Substitutions in a minibinder against a PadR family regulator

The target is a PadR family transcriptional regulator from Clostridia. Its site combines a helical surface bearing several tyrosines with strands that carry hydrophobic residues and arginines.

Target sequence: MAKQTRKVNTIKNGTIELVLLLLLQTNKKYGYQLAQEMSELSNGKYELKEATMYPTLYRLNQNGYLDFEQVKVGVRRTRVYYSITESGRLRLKNLLQEYDTITSAIDTIISCVSQVDNKNGED

The starting minibinder, 74 residues long: SMEEEIKEILQPLELAMWGAADYIVGAKEELAEALKSGKASEEDIQKIIDKIEGEKKFLASSEKAYKYYSAMLQ

The two are predicted to dock like this:
């Protein structure tokens, strides 16, 4: 797979909340763990810069979809764990339904445009 | 308010700074273990070094931004 050389993908921006909540549905995770799992599960095809990830995690917390837990893991080392809330699980369910609806609609539009192009190109 | 807008900028910066600092410590431990084991390839070692250097730059940039916006509250 090509190394990450692209700028932020516009379509990806609309999926960031969904992906973070998906990763958190199984267990609490800290920031680096989220970034690592995101890359590993997608075979490097979905990666998120920390400058984008942390503001999104903050907004998810402000909306009540996840909790923060600060844990001392060494003398000068604080780790922040993120855990999905029940409101977050409902949000995730709604986002998955929206994802299915939108992707199906786009697929239909793509198919329709291709059929028009084929007819215009006939003869 | 301006004060509320600035605090909305500062809080995710704090999360980022804590995350980056924690990562750097953990990655330095990973590097030490990889070197001690003798089983990590030169490429694997360089990847860990690159990650540490990238996180140090991110941490420094986040700290600079935090100081800038914090000064606006004083």
């Amino acid at each position: 797979m090509a190394k990450q050389t692209r700028k932020v993908n516009t379509i990806k921006n609309g999926t960031i909340e969904l992906v973070l909540l998906l990763l958190l549905q199984t267990n609490k995770k800290y920031g680096y763990q989220l970034a690592q799992e995101m890359s590993e599960l997608s075979n490097g095809k979905y990666e998120l810069k920390e400058a984008t990830m942390y503001p999104t995690l903050y907004r998810l917390n402000q909306n009540g979809y996840l909790d923060f837990e600060q844990v001392k893991v060494g003398v000068r080392r604080t780790r922040v764990y993120y855990s999905i809330t029940e409101s977050g699980r409902l949000r995730l369910k709604n986002l998955l339904q929206e994802y299915d609806t939108i992707t199906s609609a786009i697929d239909t539009i793509i198919s329709c445009v291709s059929q028009v192009d084929n007819k215009n190109g006939e003869d | 308010s301006m004060e509320e807008e600035i605090k909305e900028i500062l809080q995710p910066l704090e999360l980022a700074m804590w995350g980056a600092a924690d990562y750097i410590v953990g990655a330095k431990e990973e590097l030490a273990e990889a070197l001690k084991s003798g089983k990590a390839s030169e490429e694997d070692i360089q990847k860990i070094i690159d990650k540490i250097e990238g996180e140090k730059k991110f941490l420094a940039s986040s700290e600079k931004a935090y100081k800038y916006y914090s000064a606006m509250l004083q």

All structures and binding effects described here are computed, not measured. Each candidate is built on and compared with the reference, the best design so far, which at first is the starting design.

The first candidate, E8N with D22F and F58K, is expected to weaken the complex greatly. In the reference, E8 and D22 on the binder's first helix make a hydrogen bond to target Y58 and salt bridges to target R77 and R79, respectively. F58, on its second helix, rests against target E50 and A51. The candidate cannot be placed reliably, so the loss of charge pairing and aromatic packing is only a plausible cause.

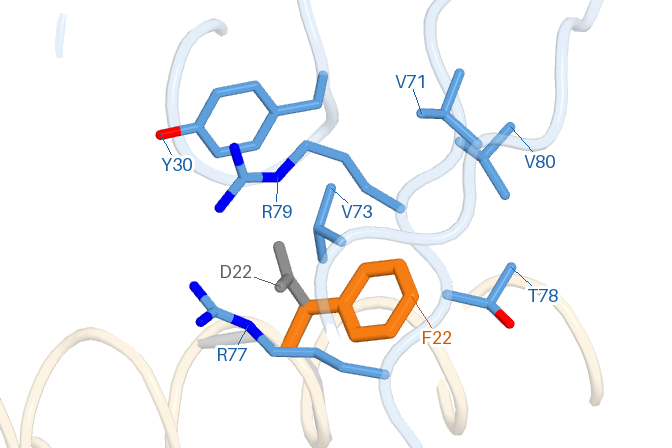
D22F is overlaid on the reference pose near target R77 and R79, with the old side chain gray, the new one orange and target residues blue. Dashes in these pictures mark polar contacts in a single prediction; only those that persist from model to model count as bonds in the text.

Next, L15I and F58V are modeled, and they appear to impair binding severely. Binder L15, on the first helix, ordinarily lies against target Y58, F68 and V80. Both new side chains branch close to the backbone, which helices tend to disfavor, but there is no dependable pose to show their contacts.

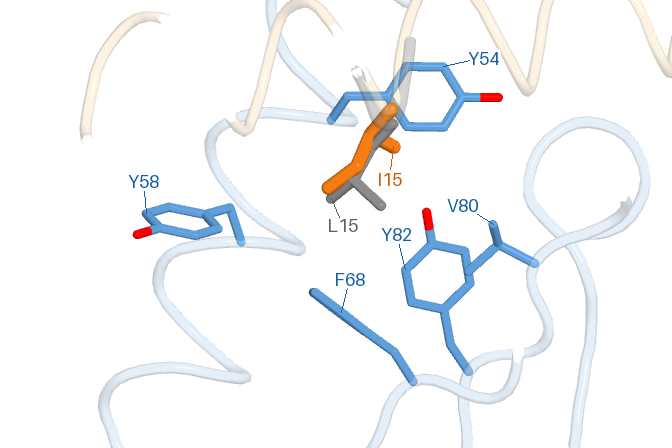
L15I is overlaid on the reference pose among target Y58, F68 and V80.

According to the prediction, E8Q, D22E and Y23W make the binder worse at holding the target. Binder Q8 keeps the hydrogen bond to target Y58 but loses the packing. E22 retains the salt bridges and reaches target Y30, while its neighbor W23 touches target A35 as well as Y32. These contacts do not readily explain the decline.

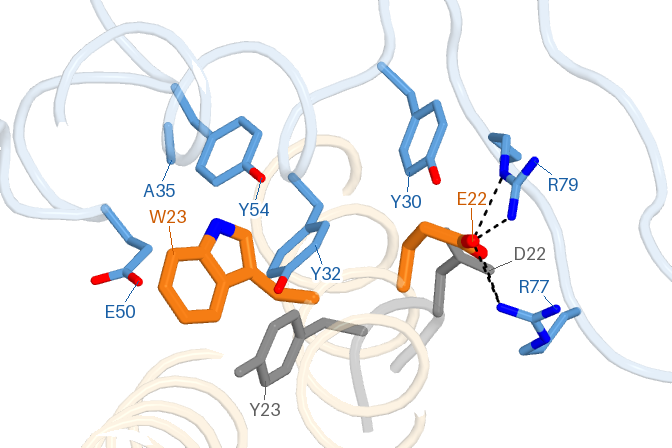
D22E and Y23W appear with target Y30, Y32, A35, R77 and R79.

With P12I and W18I, a great deal of predicted affinity is gained. Binder I12 keeps proline's contacts with target P55 and Y58 and adds Y54. I18 gives up tryptophan's contact with target Q70 and lies along T78, R79 and V80. Elsewhere, binder D22 gains target Y30 and binder Y23 gains target A35 and E50, although binder E8 loses its hydrogen bond. Removing proline may also steady the first helix, but neither substitution is tested alone. Both carry forward into the new reference.

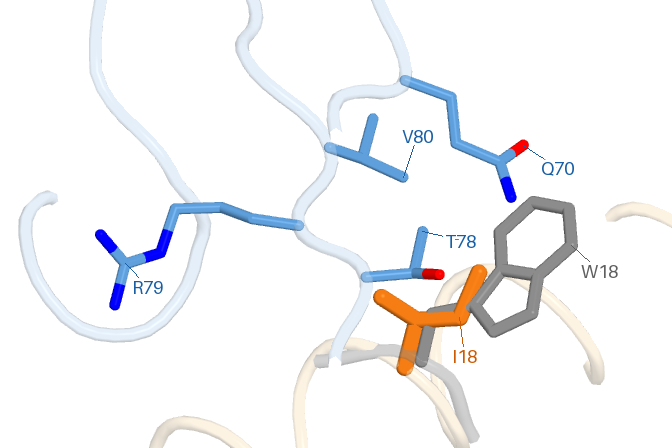
W18I appears beside target Q70, T78, R79 and V80.

Note that Q11K with G19H is expected to weaken the complex greatly. In the binder's first helix, K11 loses glutamine's hydrogen bond to target Y58. H19 packs against target G31 and Y54 and hydrogen bonds to the latter, which glycine only grazed. Yet binder I12, I18 and D22 all lose contacts, suggesting that the added bulk disturbs the helix's seating.

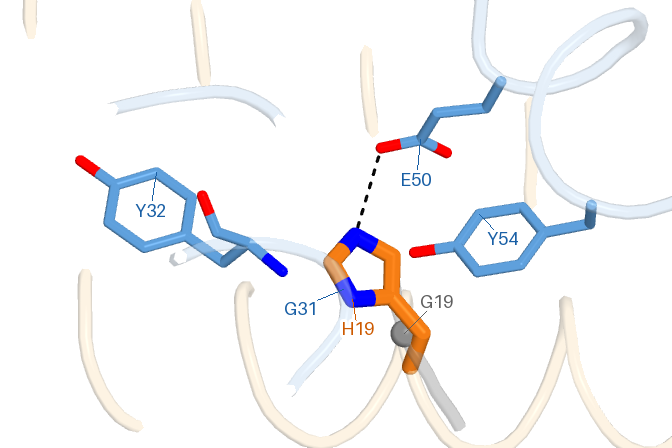
G19H appears with target G31 and Y54.

Modeled together, E8F, A27L and E55Y appear to impair binding severely. Binder F8 still meets target Y58, and L27, on the first helix, only brushes target Y32, as alanine did. On the second helix, Y55 replaces a like-charge approach to target E50 with a hydrogen bond and packing, while binder F58 loses that same partner. The contacts leave so large a decline unexplained.

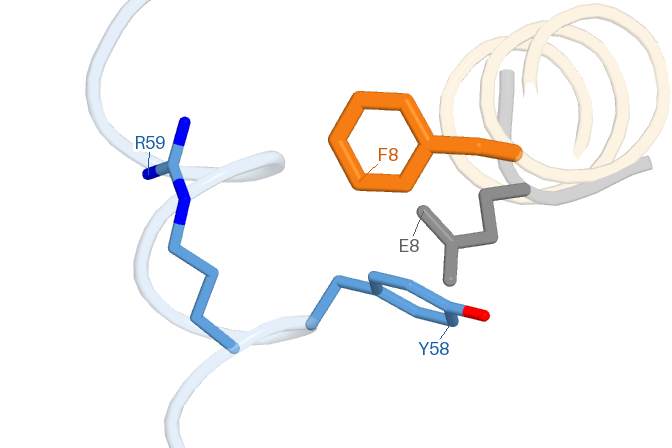
E8F appears near target Y58 and R59.

The prediction is that G19M and F58R make the binder far worse at holding the target. No trustworthy pose emerges. Methionine may crowd target Y54, consistent with the histidine result, and arginine removes the ring that rested on target E50 and A51.

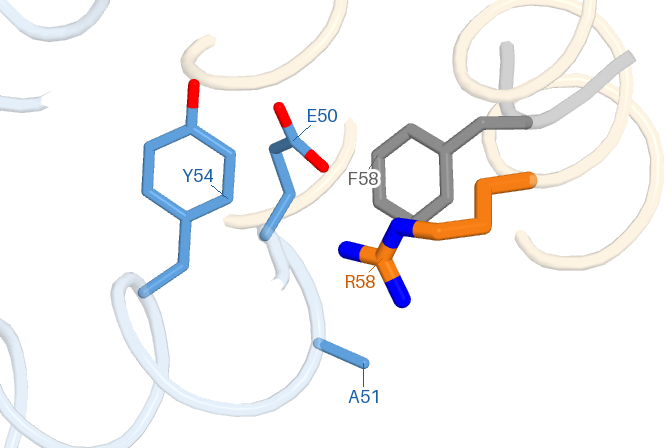
F58R appears with target E50, A51 and Y54.

As a result of A16I and V25E, computed affinity is lost. These first-helix positions keep their respective partners, target Y54 and R77. Binder E29 gains a salt bridge to target R77, but binder D22 loses target Y30, and binder Y23 loses target A35 and E50. The larger isoleucine may nudge the helix away.

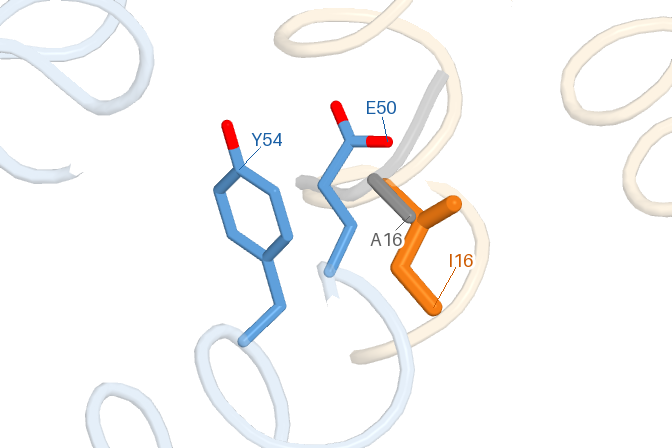
A16I appears beside target E50 and Y54.

The pair I12F and D22W is expected to weaken the complex greatly. Binder I12 fits against target Y54, P55 and Y58, and binder D22 pairs with the target arginines. The new rings may be too bulky, and tryptophan cannot form salt bridges, but the pose is too uncertain to tell which matters.

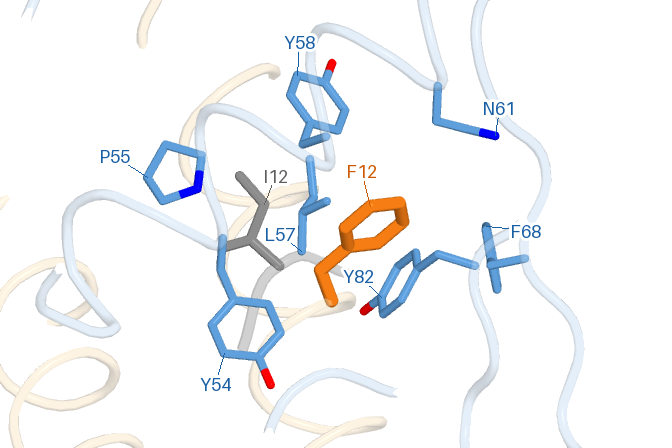
I12F appears among target Y54, P55 and Y58.

Here L15A and V25Q are modeled, and they appear to impair binding severely. Binder Q25 stays against target R77. A15, however, gives up leucine's packing with target F68 and V80 and scarcely reaches Y54 and Y82. An underfilled hydrophobic patch is the likely cost.

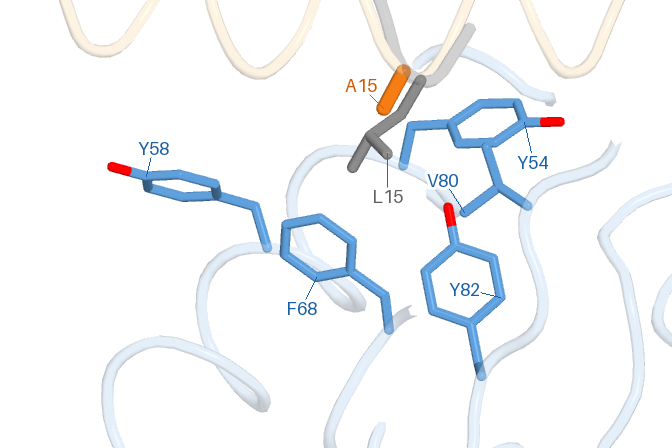
L15A appears with target Y54, F68, V80 and Y82.

According to the prediction, Q11Y and Y23L leave the binder worse at holding the target. Binder Y11 adds contact with target F68 but loses the hydrogen bond to target Y58, as lysine did. L23 keeps target Y32 while losing A35 and E50. Either change could contribute.

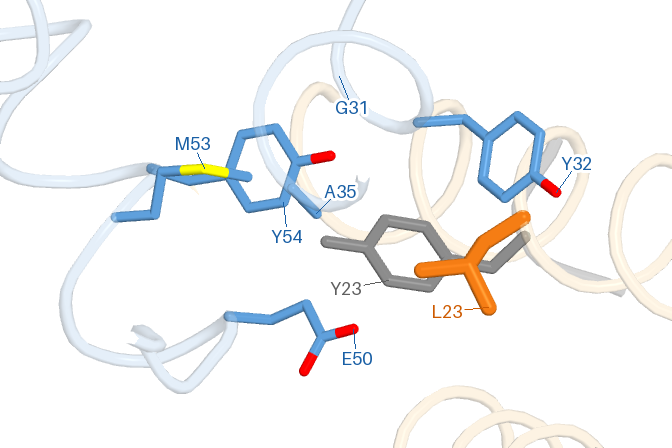
Y23L appears with target Y32, A35 and E50.

With L15M, Y23H and G26D, much predicted affinity is lost. On the binder's first helix, D26 packs against target Y32, which glycine hardly reached, and forms salt bridges with R77 and R79. However, H23 retains only target Y32, and M15 shifts from target F68 and V80 to L57, Y58 and Y82. That shift may outweigh the new charge pairing.

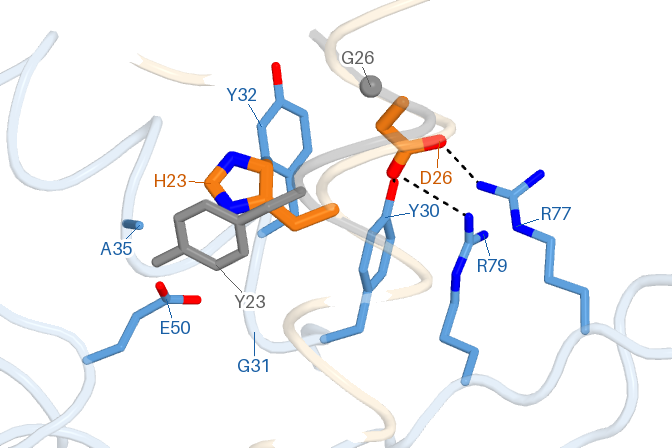
Y23H and G26D appear near target Y32, R77 and R79.

Note that Y23A with G26T is expected to strengthen the complex. Binder A23 keeps only target Y32, while T26 packs against that ring and hydrogen bonds to target R77 and R79. Binder A27 and E30 now engage target Y32 too, and binder E29 pairs with target R77. Perhaps the smaller residue at 23 lets this stretch settle closer while threonine supplies polar partners. This candidate becomes the reference.

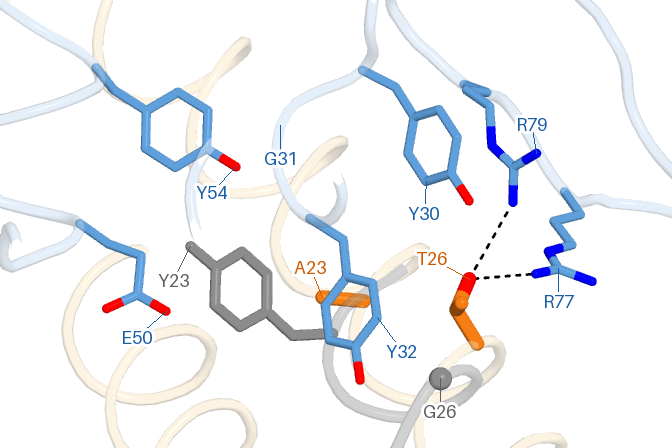
Y23A and G26T appear with target Y32, R77 and R79.

When E8K and E30M are modeled, they appear to impair binding severely. Binder K8 leaves target Y58 and finds no lasting partner. M30 still touches target Y32 but lacks glutamate's hydrogen bonds to Y32 and Q36. Packing by binder Q11, I12 and L15 also thins, and new second-helix contacts apparently do not compensate.

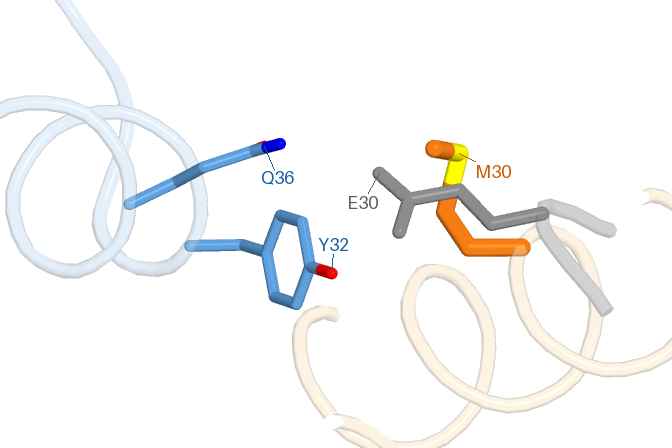
E30M appears beside target Y32 and Q36.

By the prediction, L15N and I18T make the binder far worse at holding the target. In the reference, these binder positions cover target Y54, F68, T78 and V80. Neither polar replacement keeps a stable contact, and the binder adopts a different pose, which suggests that this surface needs hydrophobic partners.

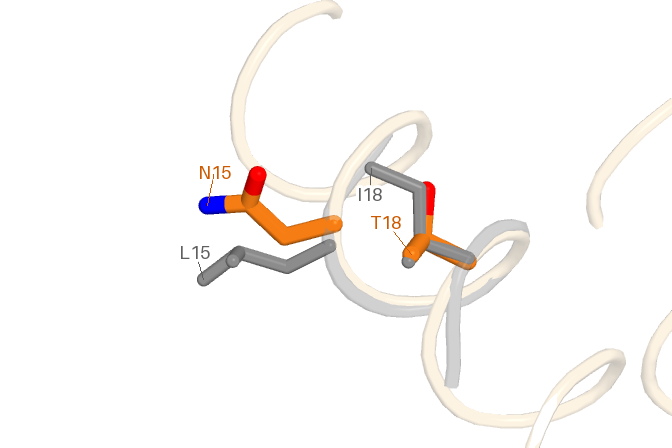
L15N and I18T are shown with the reference binder overlaid on the candidate's pose.

As a result of L15M and K51M, much computed affinity is lost. Binder K51, on the second helix, packs against and hydrogen bonds to target Y32 in the reference. Methionine cannot donate that bond, and the leucine at 15 is again replaced. Without a reliable pose, both explanations stay tentative.

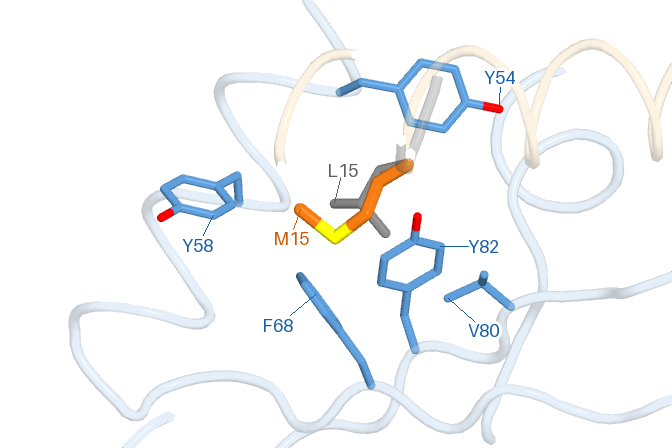
L15M is overlaid on the reference pose near target Y54, F68 and V80.

Together, I18V and A27L are expected to leave the complex about as strong as before. Binder V18 keeps target T78 and V80, and L27 keeps target Y32, while binder K51 loses its hold on that tyrosine. The reference stays as it is.

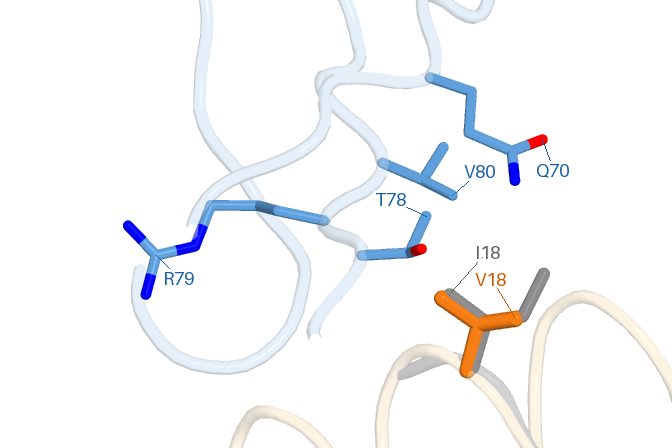
I18V appears beside target T78 and V80.

What is modeled next is I18L with V25E and A27L, and it appears to enhance binding. The partners are unchanged: binder L18 meets target T78 and V80, E25 meets target R77, and L27 meets target Y32, which binder K51 again releases. Since the previous candidate also has A27L, the difference points to positions 18 and 25. Leucine may fit the strand better, or glutamate may suit the nearby positive charge, although it forms no salt bridge and accompanied a decline alongside A16I. All three substitutions are kept.

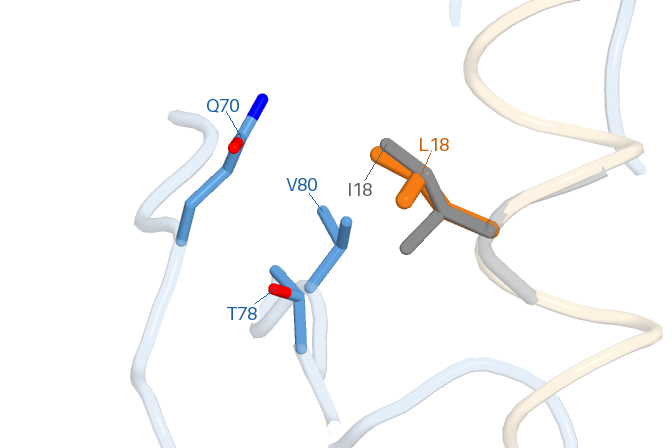
I18L appears with target Q70, T78 and V80.

This candidate is the best overall and is predicted to bind far better than the start. It carries P12I, W18L, Y23A, V25E, G26T and A27L.

Final sequence: SMEEEIKEILQILELAMLGAADAIETLKEELAEALKSGKASEEDIQKIIDKIEGEKKFLASSEKAYKYYSAMLQ

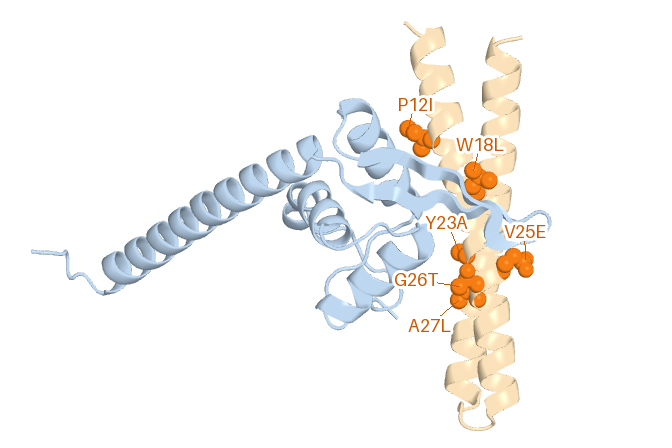
The final complex is shown with the target pale blue, the binder pale orange and side chains that differ from the start as orange spheres.

The predictions favor a binder whose first helix offers a hydrophobic stretch followed by a more polar, acidic one. Binder I12, L15, A16 and L18 cover target Y54, P55, Y58, F68, T78 and V80, supported by the hydrogen bond from binder Q11 and the ring of binder F58. Farther along, binder D22, E25, T26 and E29 present acids and a hydroxyl to target R77 and R79. A small residue at binder position 23, together with T26, L27 and a hydrogen-bonding E30, surrounds target Y32.

They disfavor replacing binder L15 or F58, enlarging G19 or A16, putting aromatic rings at 22, and giving up E8, Q11 or E30. Because every candidate combines substitutions, these preferences are inferences, and an added contact seems to help only when the rest of the interface stays well seated.